# Shaping a minibinder against an SCP2 domain

The binder covers a largely hydrophobic patch, edged with charged side chains, on an SCP2 domain-containing protein from Hyphomicrobiaceae. All structures and binding outcomes here are computational estimates, and none has been measured.

Target sequence: MCSSGDPINVIEKLQNLVNDDAALVNRGRWMSADMLLQIGDTGHLVEIRKGRIENVSPANVYVTPYDFKIRGTEEAWQEFWKPLPKPRHHDIIALIREGKMQMEGNIEMAMANFLTLKLMLEKPRKVGGAS

Starting binder: MSDAMRELFSLFAAFETAESEFDEEDWRRIQRELLRLFRDYQRFEEEARRGGLTGEETRRAERRLRRRFREVAAEIRRAARRRR

Here is the predicted structure of the unmutated complex.
């Protein structure tokens, strides 16, 4: 199972993982944004409308329009998505403080919805660990 | 990422960690101020990078932003210290 090994496979599962969690969709219902997830040089555009992920597609990180981007190395994303990440790797803000991830673009929009974003990005961790 | 933005992310994290110390009205007010700071710092850094500010304008704008940062941080500290 690829829940912690290949970040690209994790991103491809986000749509179902998020949309199948009705409480999370409702919590995020005020957020509509195009989020670009960047892993190294590889990108995926996550189209969010009223808290649901409507589409996840590969994206060229240099030309694809987005509202905000979360960028990190493959190693940073792999560690973040482990069922039990190391200290200071379990939280997007902690990874940003350590310089292992960056947030770019409309940071105000991302931070206004940060709890929802945090819960969305953490979904693969909890499902992959079966608990 | 600049040191100023890292400080702002750290302040946001501290604010979220201290959520239980705020009533809803104070929480929403401080949250709005923090979000405005994110926007204004980002805009300042973009303008400075493009060369749209003189050295003097850059220093003045930075001083205003750091003053606002300290004011918000003081509000968070004051609210966290309020005992019931």
């Amino acid at each position: 199972m690829c829940s912690s090994g290949d970040p690209i496979n994790v991103i491809e599962k986000l749509q179902n993982l998020v949309n199948d969690d009705a409480a999370l969709v409702n919590r995020g219902r005020w957020m509509s944004a195009d989020m670009l997830l960047q892993i190294g040089d590889t990108g995926h555009l996550v189209e969010i409308r009223k808290g649901r992920i409507e589409n996840v597609s590969p994206a060229n990180v240099y030309v694809t329009p987005y509202d905000f981007k979360i960028r990190g190395t493959e190693e940073a994303w792999q560690e973040f998505w482990k069922p039990l990440p190391k200290p200071r790797h379990h939280d997007i803000i902690a990874l940003i403080r350590e310089g292992k991830m960056q947030m770019e673009g409309n940071i105000e929009m991302a931070m206004a919805n940060f709890l929802t974003l945090k819960l969305m990005l953490e979904k693969p961790r909890k499902v992959g660990g079966a608990s | 990422m600049s040191d100023a933005m890292r400080e702002l992310f750290s302040l946001f994290a501290a604010f979220e960690t201290a959520e239980s110390e705020f009533d809803e009205e104070d929480w929403r007010r401080i949250q709005r101020e923090l979000l405005r700071l994110f926007r204004d710092y980002q805009r300042f850094e973009e303008e400075a990078r493009r060369g749209g500010l003189t050295g003097e304008e850059t220093r003045r704008a930075e001083r205003r932003l750091r003053r606002r940062f300290r004011e918000v941080a003081a509000e968070i500290r004051r609210a966290a210290r309020r005992r019931r």

The target's helices supply greasy I93, I96, I107, M111 and A112, flanked by R97 and E108, with strand residue Q102 and loop residue G105 nearby. The 84-residue binder meets this surface mainly through helices 1 and 2. Each mutant is built on and compared with the template, the best design so far. Replacements always refer to the binder.

## 1. What does E16R+F38G do?

It is expected to hurt badly. In the template, E16 grazes the target's F114 and F38 lies against I107 and M111. The mutant cannot be placed reliably. Glycine probably leaves a hydrophobic gap and loosens helix 2, though the charge reversal may also contribute.

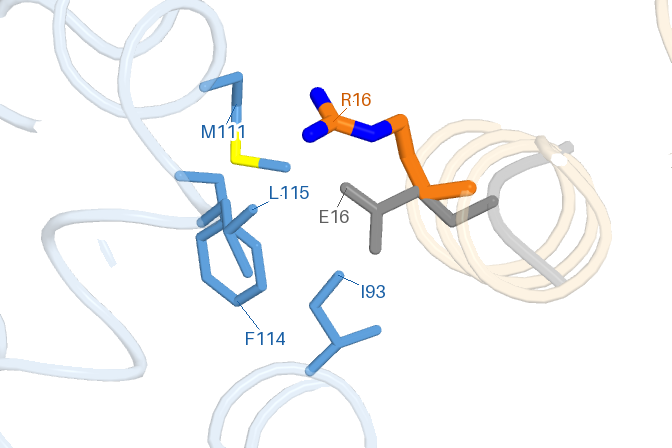
E16R overlaid on the template's pose near target I93, M111, F114 and L115, with the old side chain gray, the new one orange and target residues blue. In every panel, a dashed line is a polar contact in that particular model; the description keeps to bonds found in a majority of the models.

## 2. How does R6S+R39M fare?

This pair is expected to hurt severely. R6 only brushes target I96, R97 and G99, but R39 forms a salt bridge with target E108. Methionine cannot pair charges, which may partly explain why no dependable binding mode emerges.

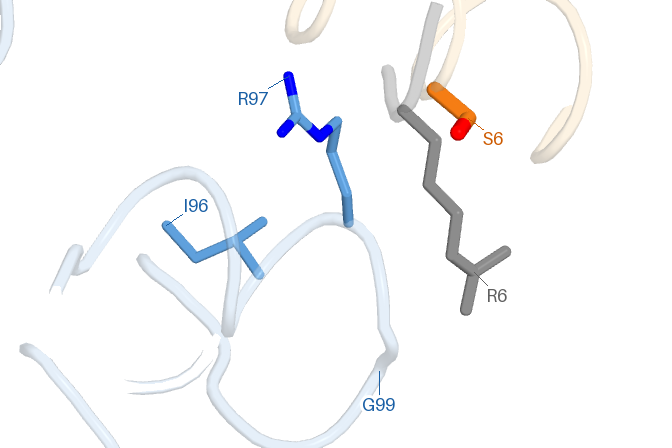
R6S overlaid on the template's pose near target I96, R97 and G99.

## 3. What follows from F9Y+R39E?

The mutant is expected to hurt binding greatly, and its position becomes uncertain. F9 nestles among target I93, I96 and M111, where tyrosine's hydroxyl could lack a partner. E39 would face the like-charged E108. Either could be responsible.

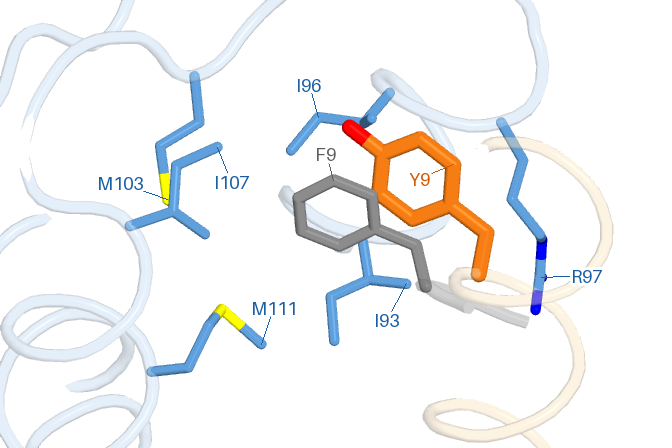
F9Y overlaid on the template's pose near target I93, I96, R97, M103, I107 and M111.

## 4. What about F38W+Q42E?

Together they are expected to hurt a great deal. Tryptophan may crowd the space F38 fills beside target I107 and M111. Q42 rests on I107 and hydrogen-bonds to the G105 backbone, whereas glutamate's side chain cannot donate such a bond. No convincing complex is predicted.

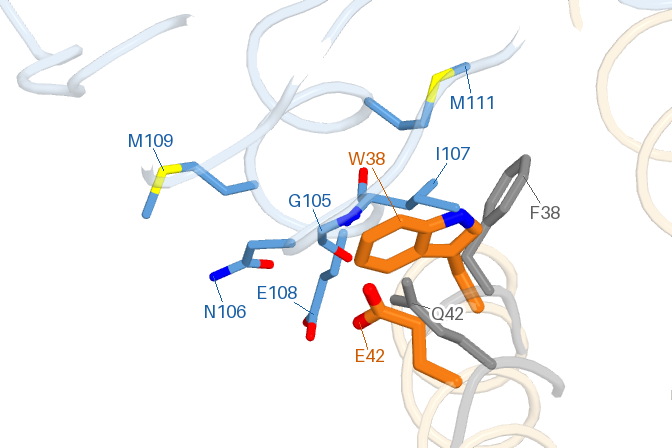
F38W+Q42E overlaid on the template's pose near target G105, I107, E108 and M111.

## 5. How does A13Y+L35R compare?

It is expected to hurt sharply, leaving the docking unresolved. Small A13 sits against target I93, where a ring may not fit. L35 covers target M111 and A112, a nonpolar spot that probably suits leucine better than charged arginine.

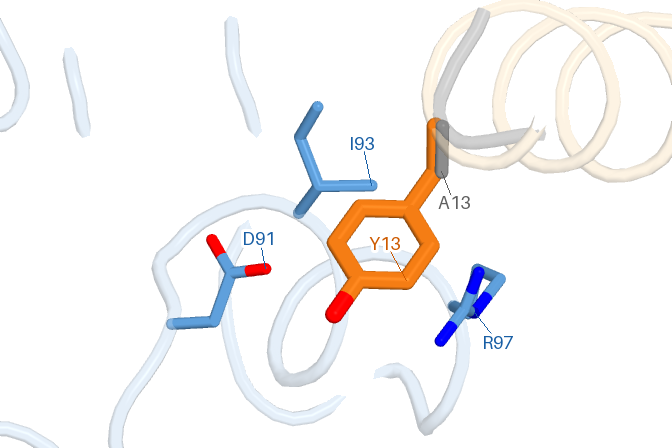
A13Y overlaid on the template's pose near target D91, I93 and R97.

## 6. What happens with F9Y+S10K+R39K?

These replacements are expected to hurt heavily, and the predicted placement is unreliable. Tyrosine again adds a hydroxyl to a greasy site. S10 touches target R97, which could repel lysine. K39 keeps the charge that pairs with E108, but that does not suffice in this combination.

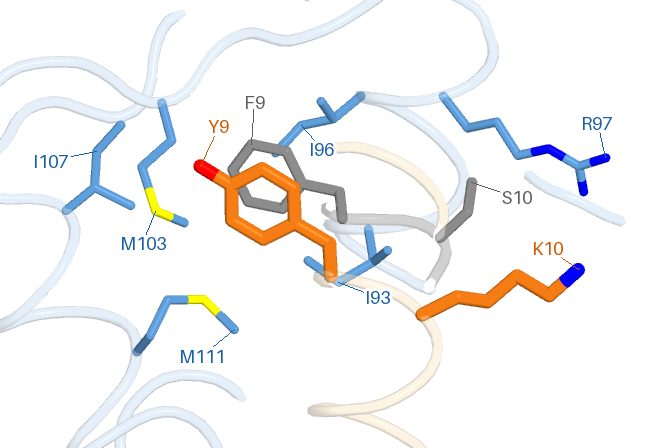
F9Y+S10K near target I93, I96, R97, M103, I107 and M111.

## 7. What does M5Q do alone?

It is expected to hurt badly. M5, in helix 1, makes only glancing contact with target I107, yet the polar replacement leaves no trustworthy complex. So light a contact does not explain the loss.

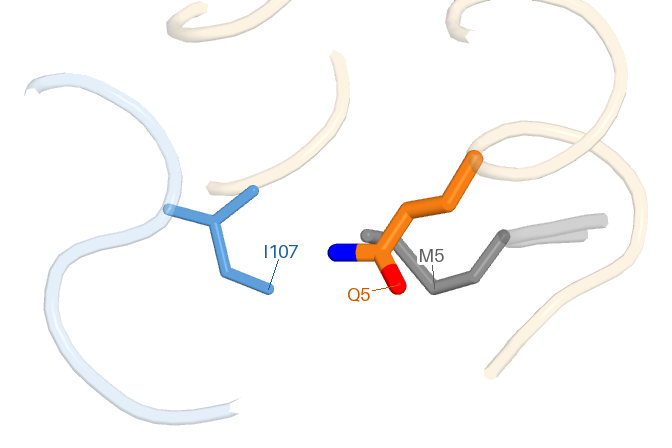
M5Q beside target I107.

## 8. What does E45Q do alone?

Removing this helix 2 charge is expected to hurt greatly. E45 has no lasting contact with the target, so the contacts cannot say why the mutant's docking becomes uncertain.

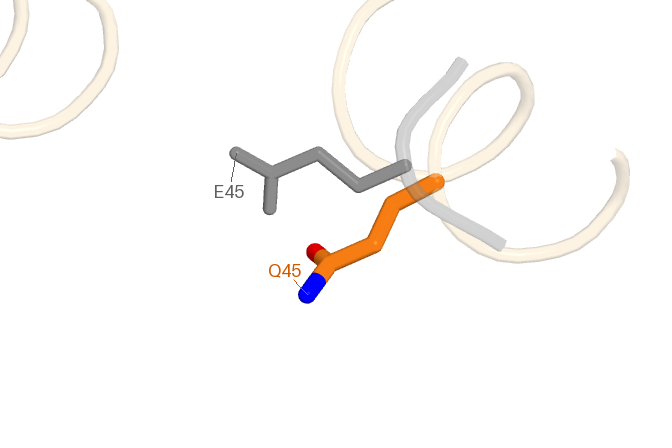
E45Q overlaid on the template's pose, with no target residue close enough to draw.

## 9. How does S10W+L35R+Q42L fare?

The trio is expected to hurt severely, with no reliable placement. Tryptophan adds bulk beside target R97, arginine again brings charge to M111 and A112, and leucine cannot keep Q42's hydrogen bond to G105. Their effects cannot be separated.

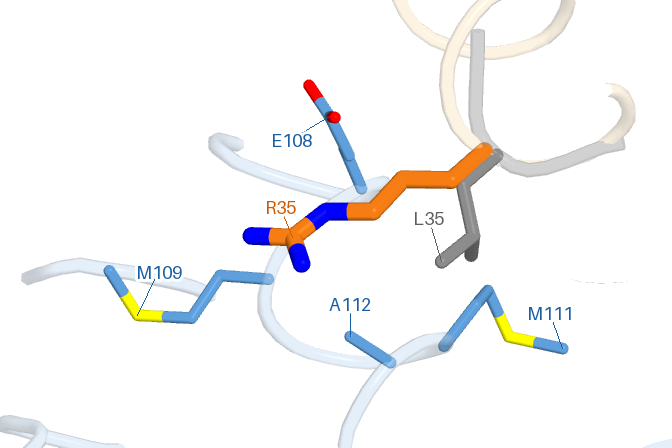
L35R overlaid on the template's pose near target E108, M109, M111 and A112.

## 10. What comes of L35I+R39Y+Q42S?

Again the mutant is expected to hurt a great deal, and its binding mode is unclear. Isoleucine branches closer to the backbone than leucine and may fit target M111 and A112 differently. Tyrosine gives up the E108 salt bridge, and serine may not reach G105.

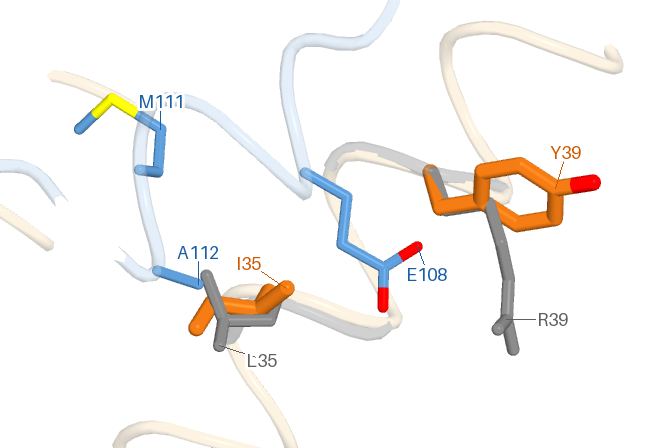
L35I+R39Y overlaid on the template's pose near target E108, M111 and A112.

## 11. What does A18Q do?

It is expected to help greatly, and the mutant becomes the template. Neither alanine nor glutamine at this helix 1 position holds a contact with the target. Elsewhere, binder S10 gains a hydrogen bond to target R97. The benefit therefore seems indirect, perhaps a small shift in how the helix sits.

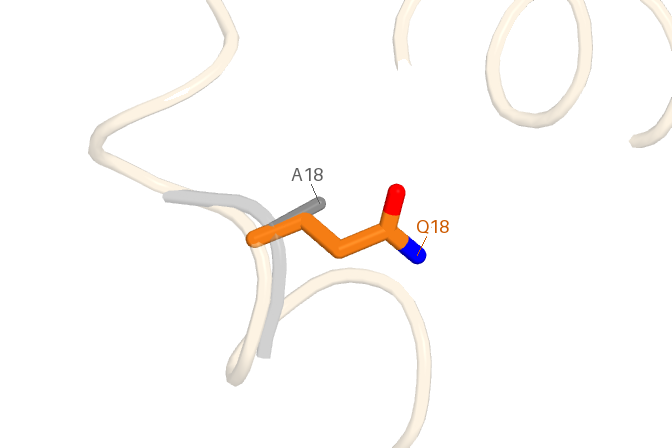
A18Q, with no target residue close enough to draw.

## 12. How does M5Q fare on this template?

It is still expected to hurt badly. As before, M5 merely skims target I107, and the glutamine mutant cannot be docked with confidence. A18Q does not make this replacement tolerable.

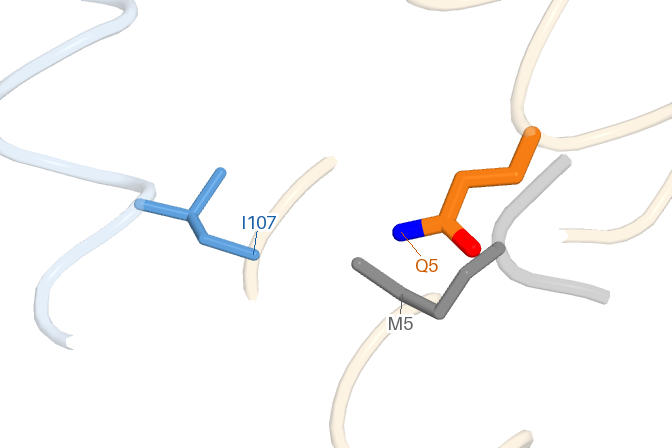
M5Q beside target I107.

## 13. What about M5R+F9W+F12L?

This combination is expected to hurt heavily, giving no dependable complex. F9 now lies among target I96, M103, I107 and M111, where tryptophan may be too large. Leucine offers M111 less surface than F12 does, and R5 would put a charge near greasy I107.

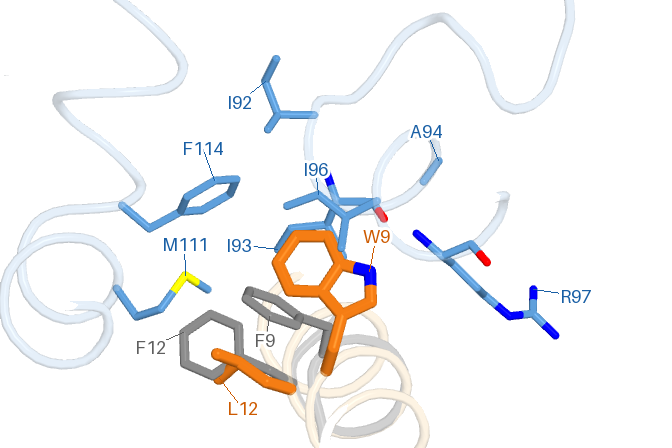
F9W+F12L overlaid on the template's pose near target I93, I96, M111 and F114.

## 14. What does A13G+E45Q do?

The pair is expected to help, and both replacements enter the template. A13 presses on target I93, while glycine only brushes it, which might let helix 1 settle differently. Position 45 has no persistent target contact before or after. E45Q alone was unfavorable in the starting binder, so context seems to matter, and the gain cannot be assigned to either replacement.

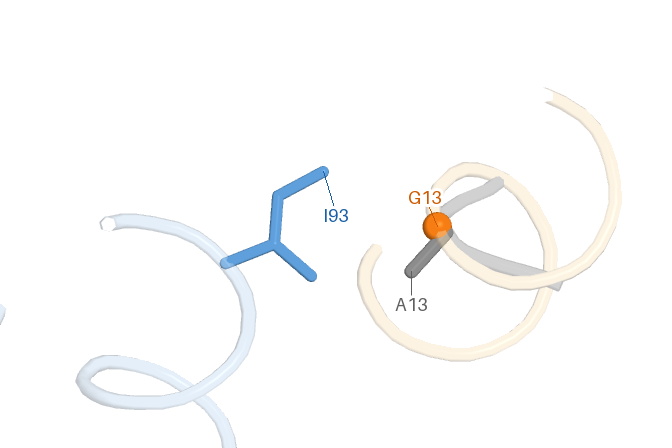
A13G beside target I93.

## 15. How does M5Q+Q31R+Q42G compare?

It is expected to help, and all three are carried forward. Where M5 grazed target I107, Q5 lies against I96, Q102 and M103 and hydrogen-bonds to the M103 backbone. Q31 had no regular partner, but R31 hydrogen-bonds to the backbone of target A112. G42 gives up Q42's bonds to the G105 and I107 backbone and only skims those residues.

Elsewhere, binder F9 gains contact with I93, F38 with E108 and Y41 with I107, while M1 leaves I96. Removing the side chain at 42 may let the binder shift so that Q5 can reach the strand. That would fit M5Q's poor showing alone, but no replacement is isolated here.

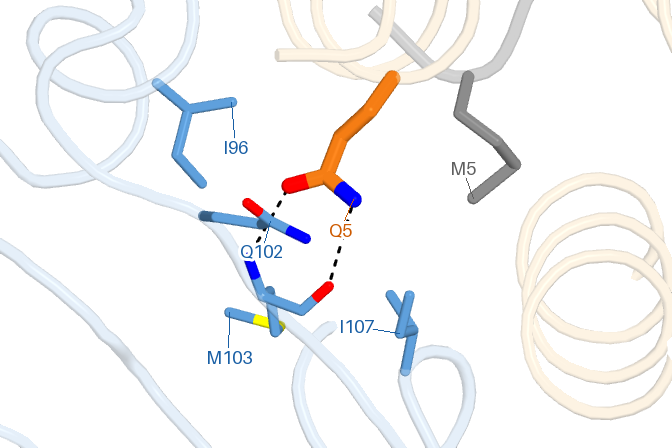
M5Q near target I96, Q102, M103 and I107.

## 16. What follows from F12L+E16D+R39L?

The mutant is expected to hurt sharply, and its placement is unresolved. F12 now spans target I93, M111 and F114, E16 rests on F114, and R39 lies along E108. Each replacement shortens a contacting side chain, probably thinning the packing, and L39 also removes a positive charge beside E108.

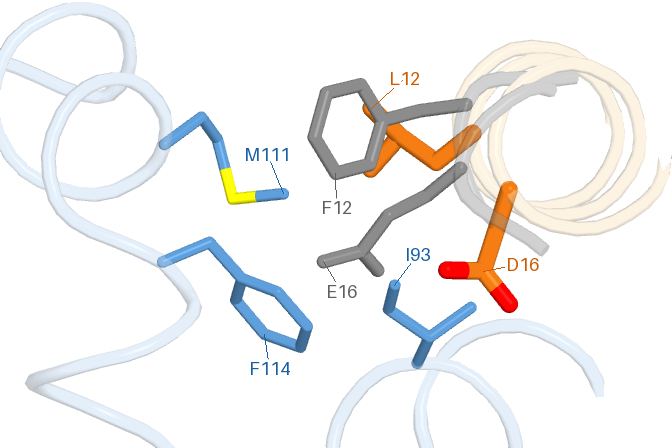
F12L+E16D overlaid on the template's pose near target I93, M111 and F114.

## 17. What does E71R do?

It is expected to make little difference, so the template stays. Position 71, in helix 3, engages the target with neither charge. Binder F38 loses its contact with target E108, apparently at little cost.

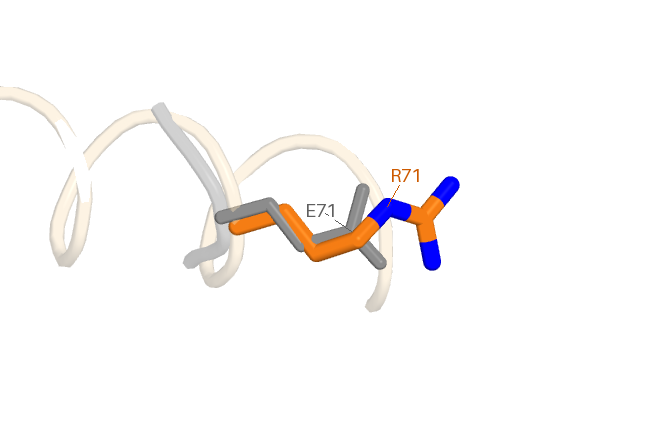
E71R, with no target residue close enough to draw.

## 18. How does S2D+L37I fare?

It is expected to hurt greatly. Neither position 2, in the opening loop, nor 37, in helix 2, keeps a target contact before or after. Yet binder Q5 loses its packing against M103, and F12 comes away from I93 and F114. A new salt bridge from binder R49 to target E104 does not compensate, suggesting that the lost packing matters more.

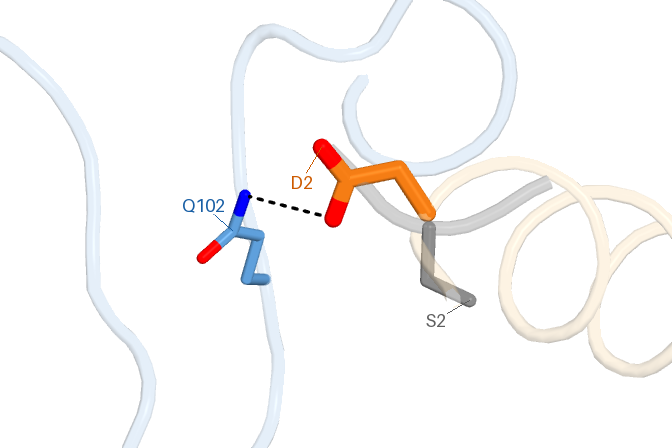
S2D near target Q102.

## What this target wants

The best design is mutant 15, carrying M5Q+A13G+A18Q+Q31R+Q42G+E45Q. Its interface is confidently modelled, and it is predicted to bind far better than the start.

Final binder: MSDAQRELFSLFGAFETQESEFDEEDWRRIRRELLRLFRDYGRFQEEARRGGLTGEETRRAERRLRRRFREVAAEIRRAARRRR

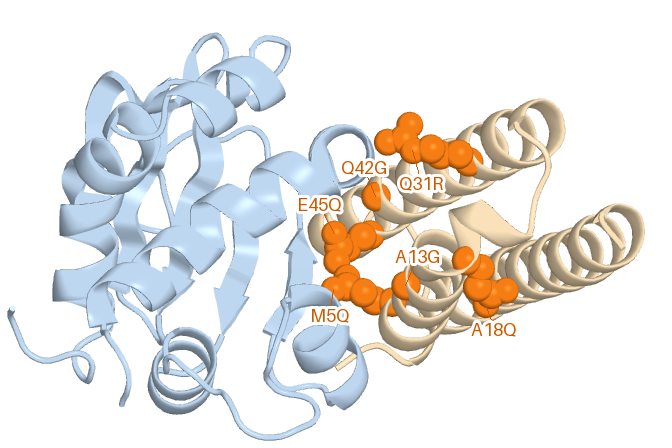
The final complex, with the target pale blue, the binder pale orange and side chains that differ from the start as orange spheres.

The predictions favor a hydrophobic center: binder F9, F12, L35 and F38 over target I93, I96, M103, I107, M111, A112 and F114, with Y41 also against I107. Around it, they favor long polar side chains. In the final model, Q5 and Q45 hydrogen-bond to the target's M103 backbone and R31 to the A112 backbone, while R39 lies against E108 and E16 against F114. Small residues appear to suit 10, 13 and, in the right company, 42. Q18 is favored without touching the target.

The predictions argue against resizing the central phenylalanines, putting charge at 35, or replacing R39, although all these changes came in combinations. They also caution against treating noncontacting positions as free to change, or judging a replacement such as M5Q apart from the rest of the binder.